Engineer: The starting design is a nanobody against a y4mF family transcriptional regulator from Pseudomonadaceae.

Target: MTPEQCAAARALLRWDQATLAEHAGVTRQTISSFERGARTLHPASHDGVEAAFIAAGVEFVENRGVILAKEEE

Starting nanobody: QVQLVEYGGGSVQAGGYLRLSCVASGSISSILNTGWYRQAPGKERELVASIHSNGFIFYADSVKGRFTISRDNAKNTVYLQMNSLKPEDTAVYYCAAIVLEGDAYRYWGQGTQVTVSS

Backbone model:
């Protein structure tokens, strides 16, 4: 997951950085620094962020894109 | 339209094992992702493991090293092998699949109960 994919996934879900941070169990500053490219994510934080997105219905496409699934009954 | 049915739930003592199956039927030609989720009473549904069409696998930290996800394409079935079960693994387990049918859609199974007693 790239910084750009993270920001795009948040936009698809209409989550701000604070909302993602809450779901992922990290601080908002951690998300902000990652998305600006200022820092990489620690492996545990990276896994927590990806888990939050996957649970919300996001699919990552290689290192190039993101898809948000619509929910069915 | 995709239907998912979970099999393999049940009761087991701590330290035991179970294998769950998620059988997909219907318009299954473009499944992008199949995952296992669980929901304990009073808790939010959480991702346990997922297997992607390109072979990438994700595990939640709470199950790493104990659970294994796998896929048998000939049977349209995704398995979750659950070893070293703990009482905190007690939940309803759901299968879900993301399918590309023009748009992407996520379909859910009905769930299967897993109960781990100490």
């Amino acid at each position: 997951m790239t910084p750009e994919q993270c920001a795009a996934a948040r936009a698809l879900l209409r989550w701000d950085q604070a909302t993602l941070a809450e779901h992922a169990g990290v601080t908002r500053q951690t998300i902000s620094s990652f998305e600006r490219g200022a820092r990489t994510l620690h492996p545990a934080s990276h896994d927590g962020v990806e888990a939050a997105f996957i649970a919300a219905g996001v699919e990552f496409v290689e290192n190039r894109g993101v898809i948000l699934a619509k929910e069915e009954e | 339209q995709v239907q998912l049915v979970e099999y393999g739930g049940g009761s087991v003592q701590a330290g035991g094992y179970l294998r769950l199956s998620c059988v997909a039927s219907g318009s299954i030609s473009s499944i992008l992702n199949t995952g296992w989720y669980r929901q304990a009473p009073g808790k939010e549904r959480e991702l346990v493991a997922s297997i992607h069409s390109n072979g990438f696998i994700f595990y939640a930290d709470s199950v790493k090293g104990r659970f294994t996800i796998s896929r048998d394409n000939a049977k349209n079935t995704v398995y979750l092998q659950m070893n070293s079960l703990k009482p905190e693994d007690t939940a309803v387990y759901y299968c879900a699949a993301i399918v590309l049918e023009g748009d992407a859609y996520r379909y859910w199974g009905q769930g299967t109960q897993v109960t781990v007693s100490s």

How does it sit?

Analyst: Structures and binding effects alike come from computer modelling, not measurement. Numbering runs sequentially along each chain, without an antibody scheme. The nanobody's CDR3 loop lies along target Ala69 to Glu72. CDR1 and CDR2 meet target Glu59, while CDR2 and the framework cover the target helix bearing Asp47, Ala51, Ile54 and Ala55. This design is our baseline until a variant outranks it.

Engineer: What about mutating the binder with Asp103Tyr and Arg106Lys? Asp103 salt-bridges target Lys70. Arg106 salt-bridges target Glu71, hydrogen-bonds to the backbone of Ile54 and Ala55, and pairs its own backbone with Lys70 and Glu72.

Analyst: Predicted binding is far weaker, with no reliable pose. Lysine keeps the charge but may miss arginine's hydrogen bonds, though either mutation could be responsible.

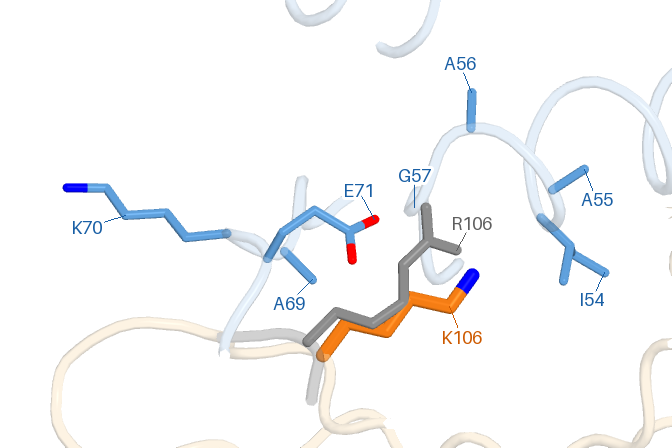
Arg106Lys, old side chain gray and new orange, with target residues including Ile54, Ala55 and Glu71 in blue. Only one of the repeated predictions is pictured each time, with dashes for its possible hydrogen bonds; the text counts only contacts that most of the models share.

Engineer: And Arg106Ile alone, starting from those same contacts?

Analyst: It ranks far worse and cannot be placed confidently. Isoleucine's side chain offers neither charge nor hydrogen bonds, which probably explains it.

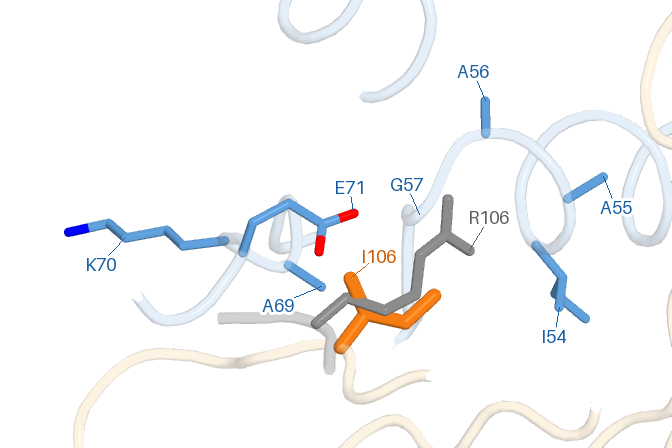
Arg106Ile near target Ile54, Ala55 and Glu71.

Engineer: Leu32Phe with His52Phe? Leu32 grazes target Glu59 and Ile67, and His52 hydrogen-bonds to that glutamate.

Analyst: Predicted affinity falls sharply, and the pose is uncertain. Nonpolar rings may be poor neighbours for a carboxylate.

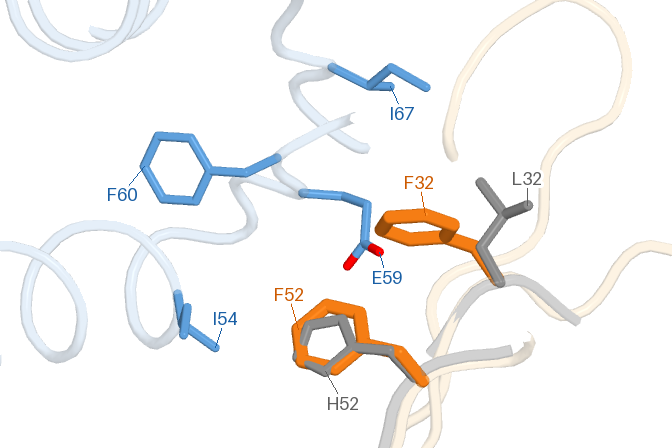
Leu32Phe and His52Phe overlaid on the earlier pose, near target Glu59 and Ile67.

Engineer: Leu32Ile instead, with Ser50Gly? Binder Ser50 only brushes target Ile54.

Analyst: This ranks worse, without a dependable pose. Such faint original contacts don't explain the drop.

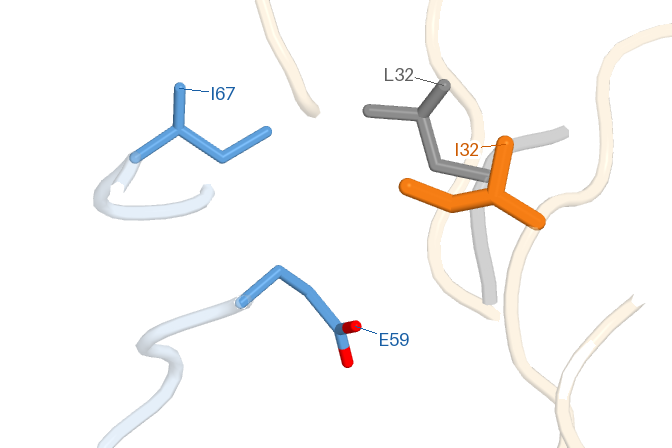
Leu32Ile beside target Glu59 and Ile67.

Engineer: Phe58Thr and Tyr105Arg? Phe58 rests against target Asp47, Ala51 and Ile54, and Tyr105 against target Lys70 and Glu72.

Analyst: Predicted binding is about unchanged, so the baseline stays. Thr58 still touches target Ala51 and Ile54. Arg105 salt-bridges target Glu72 but approaches the positive Lys70, so attraction and repulsion may cancel.

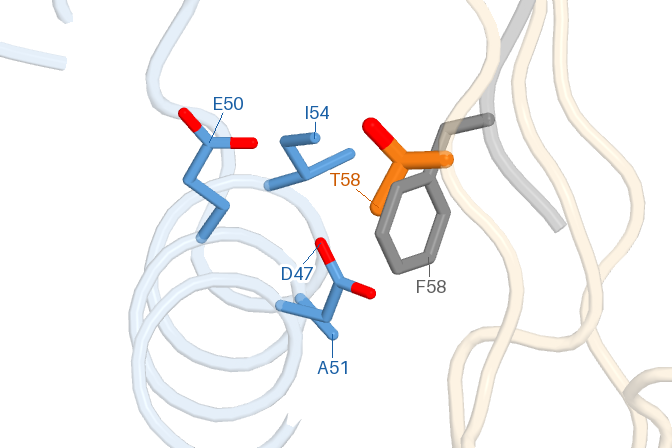
Phe58Thr facing target Asp47, Ala51 and Ile54.

Engineer: What if the loosely touching Leu32 and that same tyrosine change, as Leu32Thr and Tyr105Ser?

Analyst: The variant ranks better and becomes the baseline. Thr32 hydrogen-bonds to target Glu59, although binder Asn33 stops doing so, and Ser105 hydrogen-bonds to target Glu72. Small hydroxyl side chains plausibly suit these acids, but their contributions aren't separated.

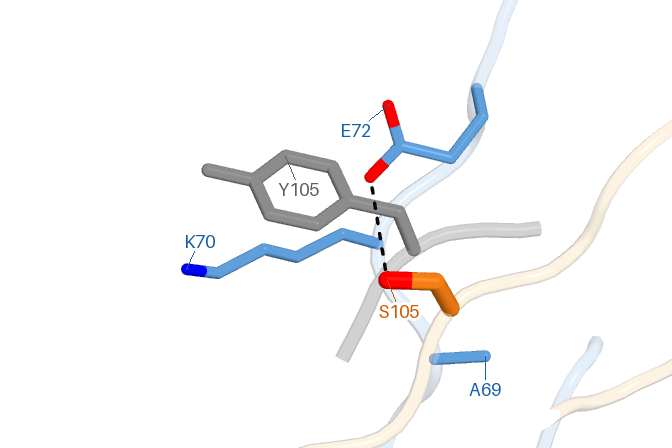
Tyr105Ser beside target Lys70 and Glu72.

Engineer: Phe58Val with Ala104Leu? Phe58 now contacts target Ala51. Ala104 nestles against target Ile67 and Ala69, pairing backbones with Lys70.

Analyst: The pair is predicted to diminish binding greatly, and no clear pose emerges. Leucine may crowd the backbone pairing, though it isn't tested alone.

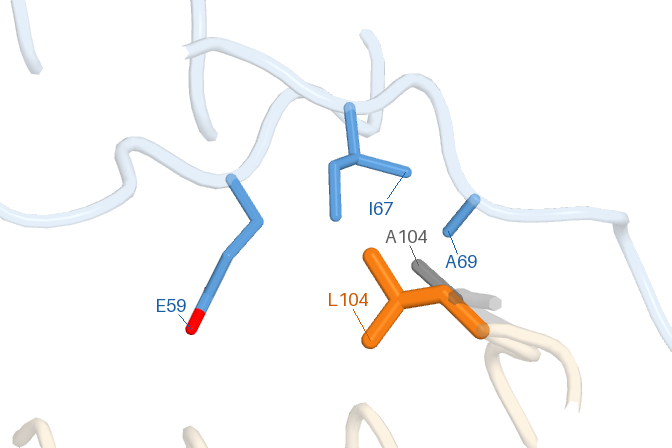
Ala104Leu near target Ile67 and Ala69.

Engineer: Thr32Leu and Phe56Tyr? Thr32 bonds to target Glu59, and Phe56 leans on target Asp47 and Ile54.

Analyst: Predicted affinity falls. Tyr56 gains a hydrogen bond to target Glu50, but Leu32 merely grazes target Ile67. Losing threonine's bond may outweigh the gain, even though binder Asn33 regains its own.

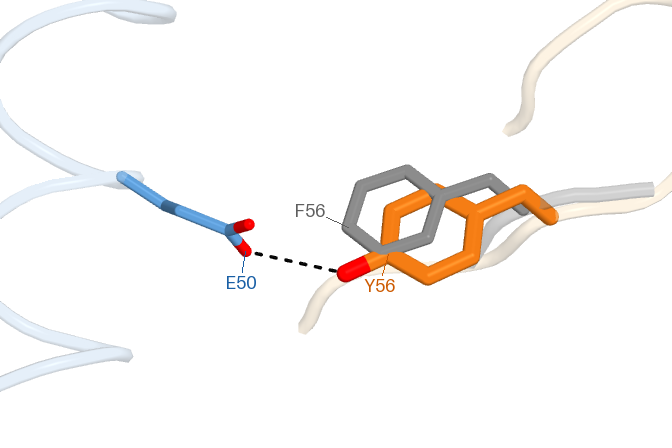
Phe56Tyr near target Glu50, with the old binder overlaid on the new pose.

Engineer: Arg106Asn, where arginine still links the target helix and Glu71?

Analyst: It ranks far worse, with no trustworthy pose. Asparagine can hydrogen-bond, but it is neutral and probably too short to span both sites.

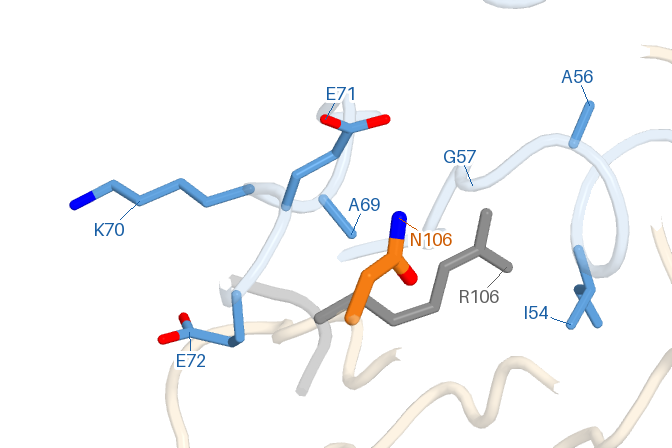
Arg106Asn near target Ile54 and Glu71.

Engineer: Asn33Tyr and Ala104Trp? Asn33 touches target Ile54, and Ala104 still sits against target Ile67 and Ala69.

Analyst: Predicted binding is much weaker, and the placement is unresolved. Either bulky ring might prevent a close approach.

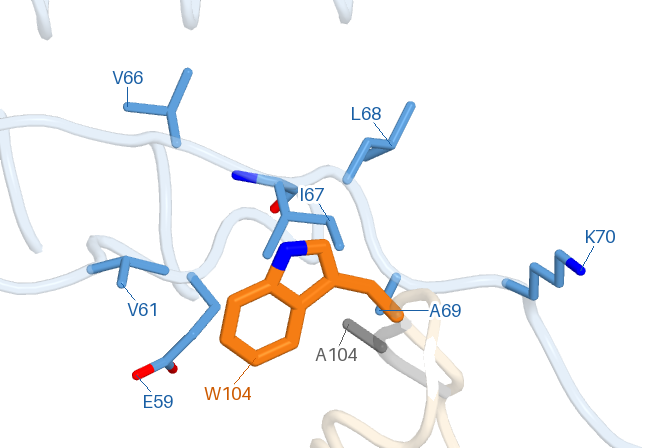
Ala104Trp overlaid on the earlier pose, near target Ile67, Ala69 and Lys70.

Engineer: Phe58Leu alone, at the contact with target Ala51?

Analyst: Predicted affinity rises, and Leu58 joins the baseline. It contacts target Asp47, Glu50 and Ala51, while binder Leu47 regains target Ile54. The smaller nonpolar side chain seems to fit the helix better.

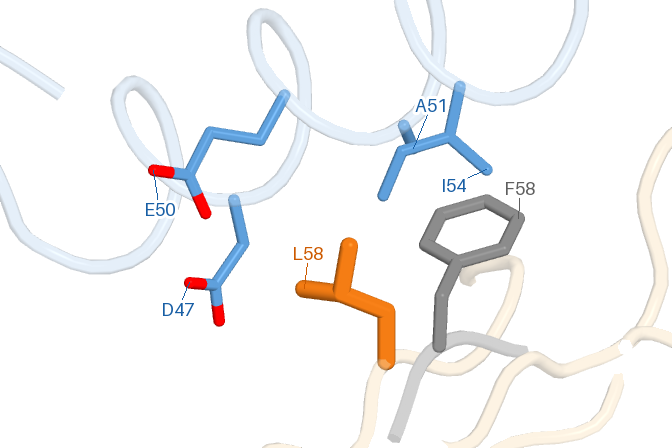
Phe58Leu against target Asp47, Glu50 and Ala51.

Engineer: Ser50Leu, where serine hardly reaches target Ile54?

Analyst: That ranks far worse. Leucine does reach Ile54, but binder Arg106 loses its bond to the target's Ala55 backbone. The added bulk may shift the helix contact, so a gained contact need not help.

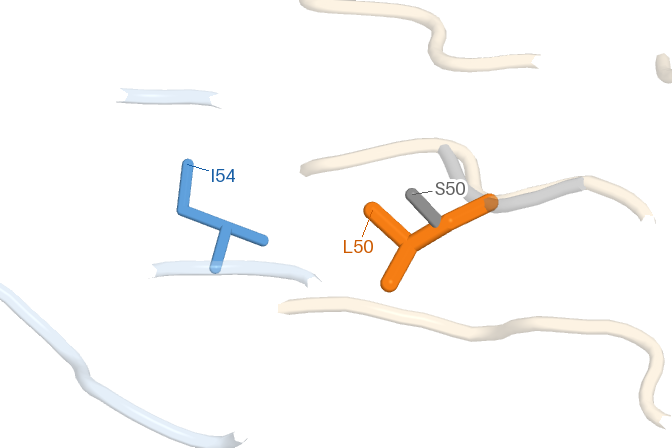
Ser50Leu beside target Ile54, with the old binder overlaid on the new pose.

Engineer: Leu58Phe, Ile98Tyr and Asp103Gly? Leu58 covers the helix, Ile98 touches target Glu59 and Ala69, and Asp103 now just skims target Ile67.

Analyst: Together they are predicted to diminish binding. Tyr98 hydrogen-bonds to the target backbone at Ile54, Gly57 and Val58, yet His52 loses target Glu59. That loss, or undoing the favourable leucine, may outweigh the new bonds.

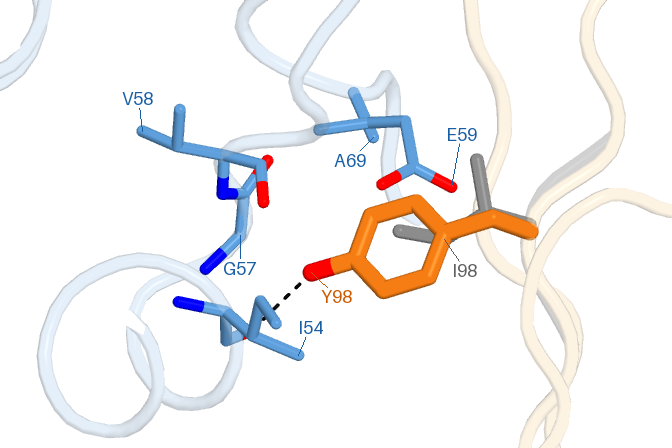
Ile98Tyr among target Ile54, Gly57, Val58 and Glu59.

Engineer: Leu58Asp, where leucine meets target Asp47, Glu50 and Ala51?

Analyst: Predicted affinity falls steeply, leaving no credible pose. The target's nearby acids likely repel another carboxylate.

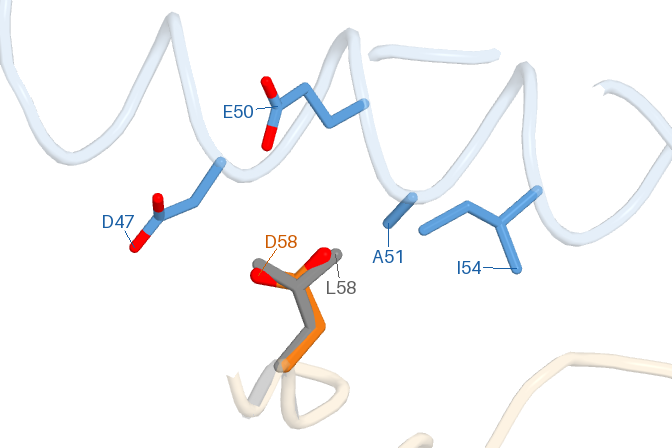
Leu58Asp overlaid on the earlier pose, near target Asp47 and Glu50.

Engineer: Asn33Ala with Ala104Leu? Asn33 now lightly touches target Ile54 and Glu59, and Ala104's contacts are unchanged.

Analyst: This variant ranks far worse and lacks a convincing pose. Every enlargement of Ala104 has fared badly, which suggests limited room, though each comes with another mutation.

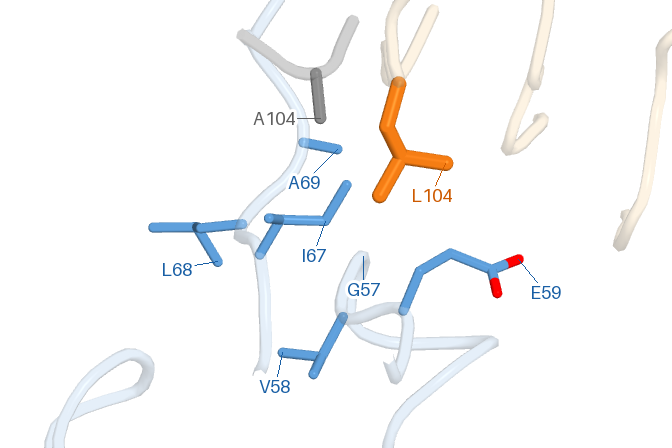
Ala104Leu near target Glu59, Ile67 and Ala69.

Engineer: Thr32Arg with Phe56Tyr? Thr32 hydrogen-bonds to target Glu59, while Phe56 now scarcely meets target Asp47 and Glu50.

Analyst: These are predicted to boost binding, and both carry forward. Tyr56 hydrogen-bonds to both helix acids, and Arg32 lies against target Glu59. The same tyrosine ranks worse alongside Thr32Leu on an earlier baseline, so context or the residue at 32 probably matters.

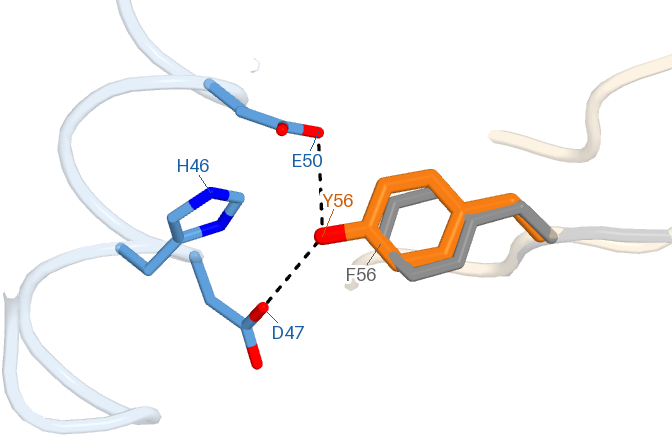
Phe56Tyr beside target His46, Asp47 and Glu50.

Engineer: Tyr56His and Arg106Phe, replacing that tyrosine and the arginine linking the target helix to Glu71?

Analyst: Predicted binding is far weaker. His56 bonds only to target Glu50. Phe106 keeps the backbone pairing with target Lys70 and Glu72 but loses the salt bridge and helix bonds, which suggests backbone pairing isn't enough.

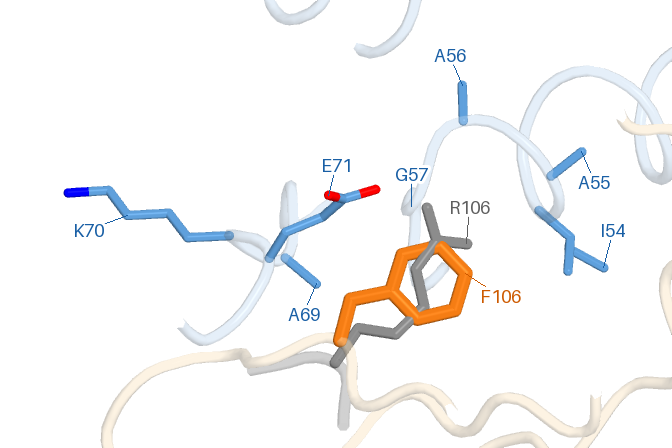
Arg106Phe near target Gly57, Lys70 and Glu71.

Engineer: His52Arg, Leu58Val and Asp103Thr? His52 bonds to target Glu59, Leu58 contacts target Asp47, Glu50 and Ala51, and Asp103 has no steady partner.

Analyst: The trio ranks better and becomes the baseline. Arg52 salt-bridges target Glu50 and Glu59, binder Val58 keeps target Ala51, and Thr103 remains unengaged. Asn33 bonds to target Glu59 again, while Arg32 loses that contact. Bridging the acids is a plausible cause, but no variant isolates it.

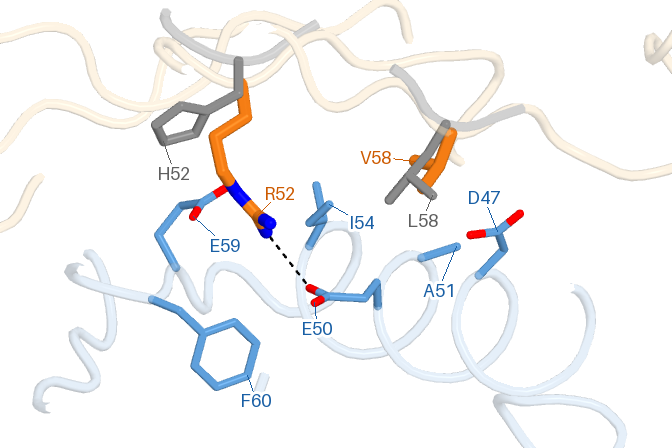
Leu58Val and His52Arg with target Glu50, Ala51 and Glu59.

Engineer: Val58Gly, Ser105Trp and Arg106Leu? Val58 touches target Ala51, Ser105 bonds to target Glu72, and Arg106 retains its original contacts.

Analyst: Predicted affinity falls a long way, with no settled pose. Losing arginine could suffice, judging by its single replacements, though the other mutations may contribute.

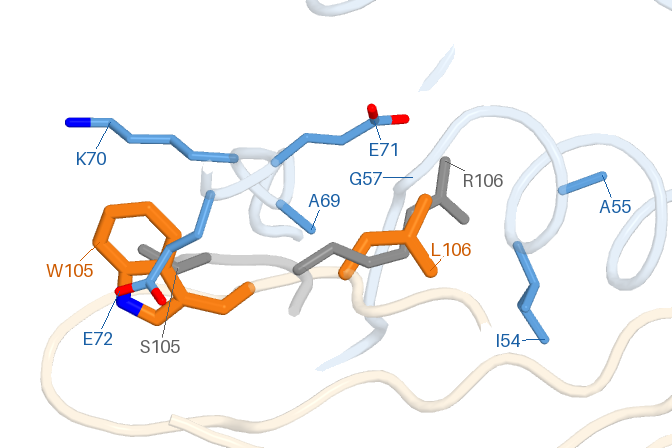
Arg106Leu and Ser105Trp near target Lys70, Glu71 and Glu72.

Engineer: Which design comes out best overall?

Analyst: The one carrying Leu32Arg, His52Arg, Phe56Tyr, Phe58Val, Asp103Thr and Tyr105Ser relative to the start. It ranks far better than the starting design, and its interface is confidently predicted.

Final nanobody: QVQLVEYGGGSVQAGGYLRLSCVASGSISSIRNTGWYRQAPGKERELVASIRSNGYIVYADSVKGRFTISRDNAKNTVYLQMNSLKPEDTAVYYCAAIVLEGTASRYWGQGTQVTVSS

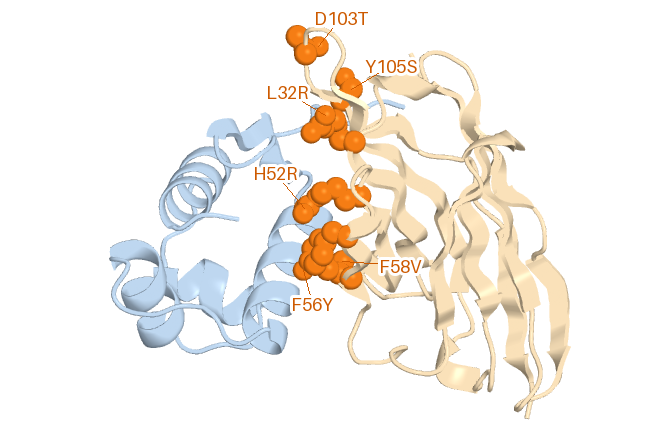
The final complex, target pale blue and binder pale orange, with side chains that differ from the start as orange spheres.

Engineer: So what does this target want from a binder?

Analyst: The predictions favor hydrogen-bond donors and well-placed positive charges against its acidic surface. The clearest case is Arg106, which joins target Glu71 to the backbone of Ile54 and Ala55. Nearby, they favor a small Ala104 against target Ile67 and Ala69, and a polar Ser105 at target Glu72.

Elsewhere, the favored combination has Arg52 between target Glu50 and Glu59, Asn33 bonding to target Glu59, and Tyr56 bonding to target His46 and Asp47, although none is tested alone. A modest nonpolar residue at binder position 58, leucine or valine, covers target Ala51 alongside framework Leu47.

The predictions argue against replacing Arg106, placing an acid at binder position 58 or leucine at 50, and probably against adding bulk at 104.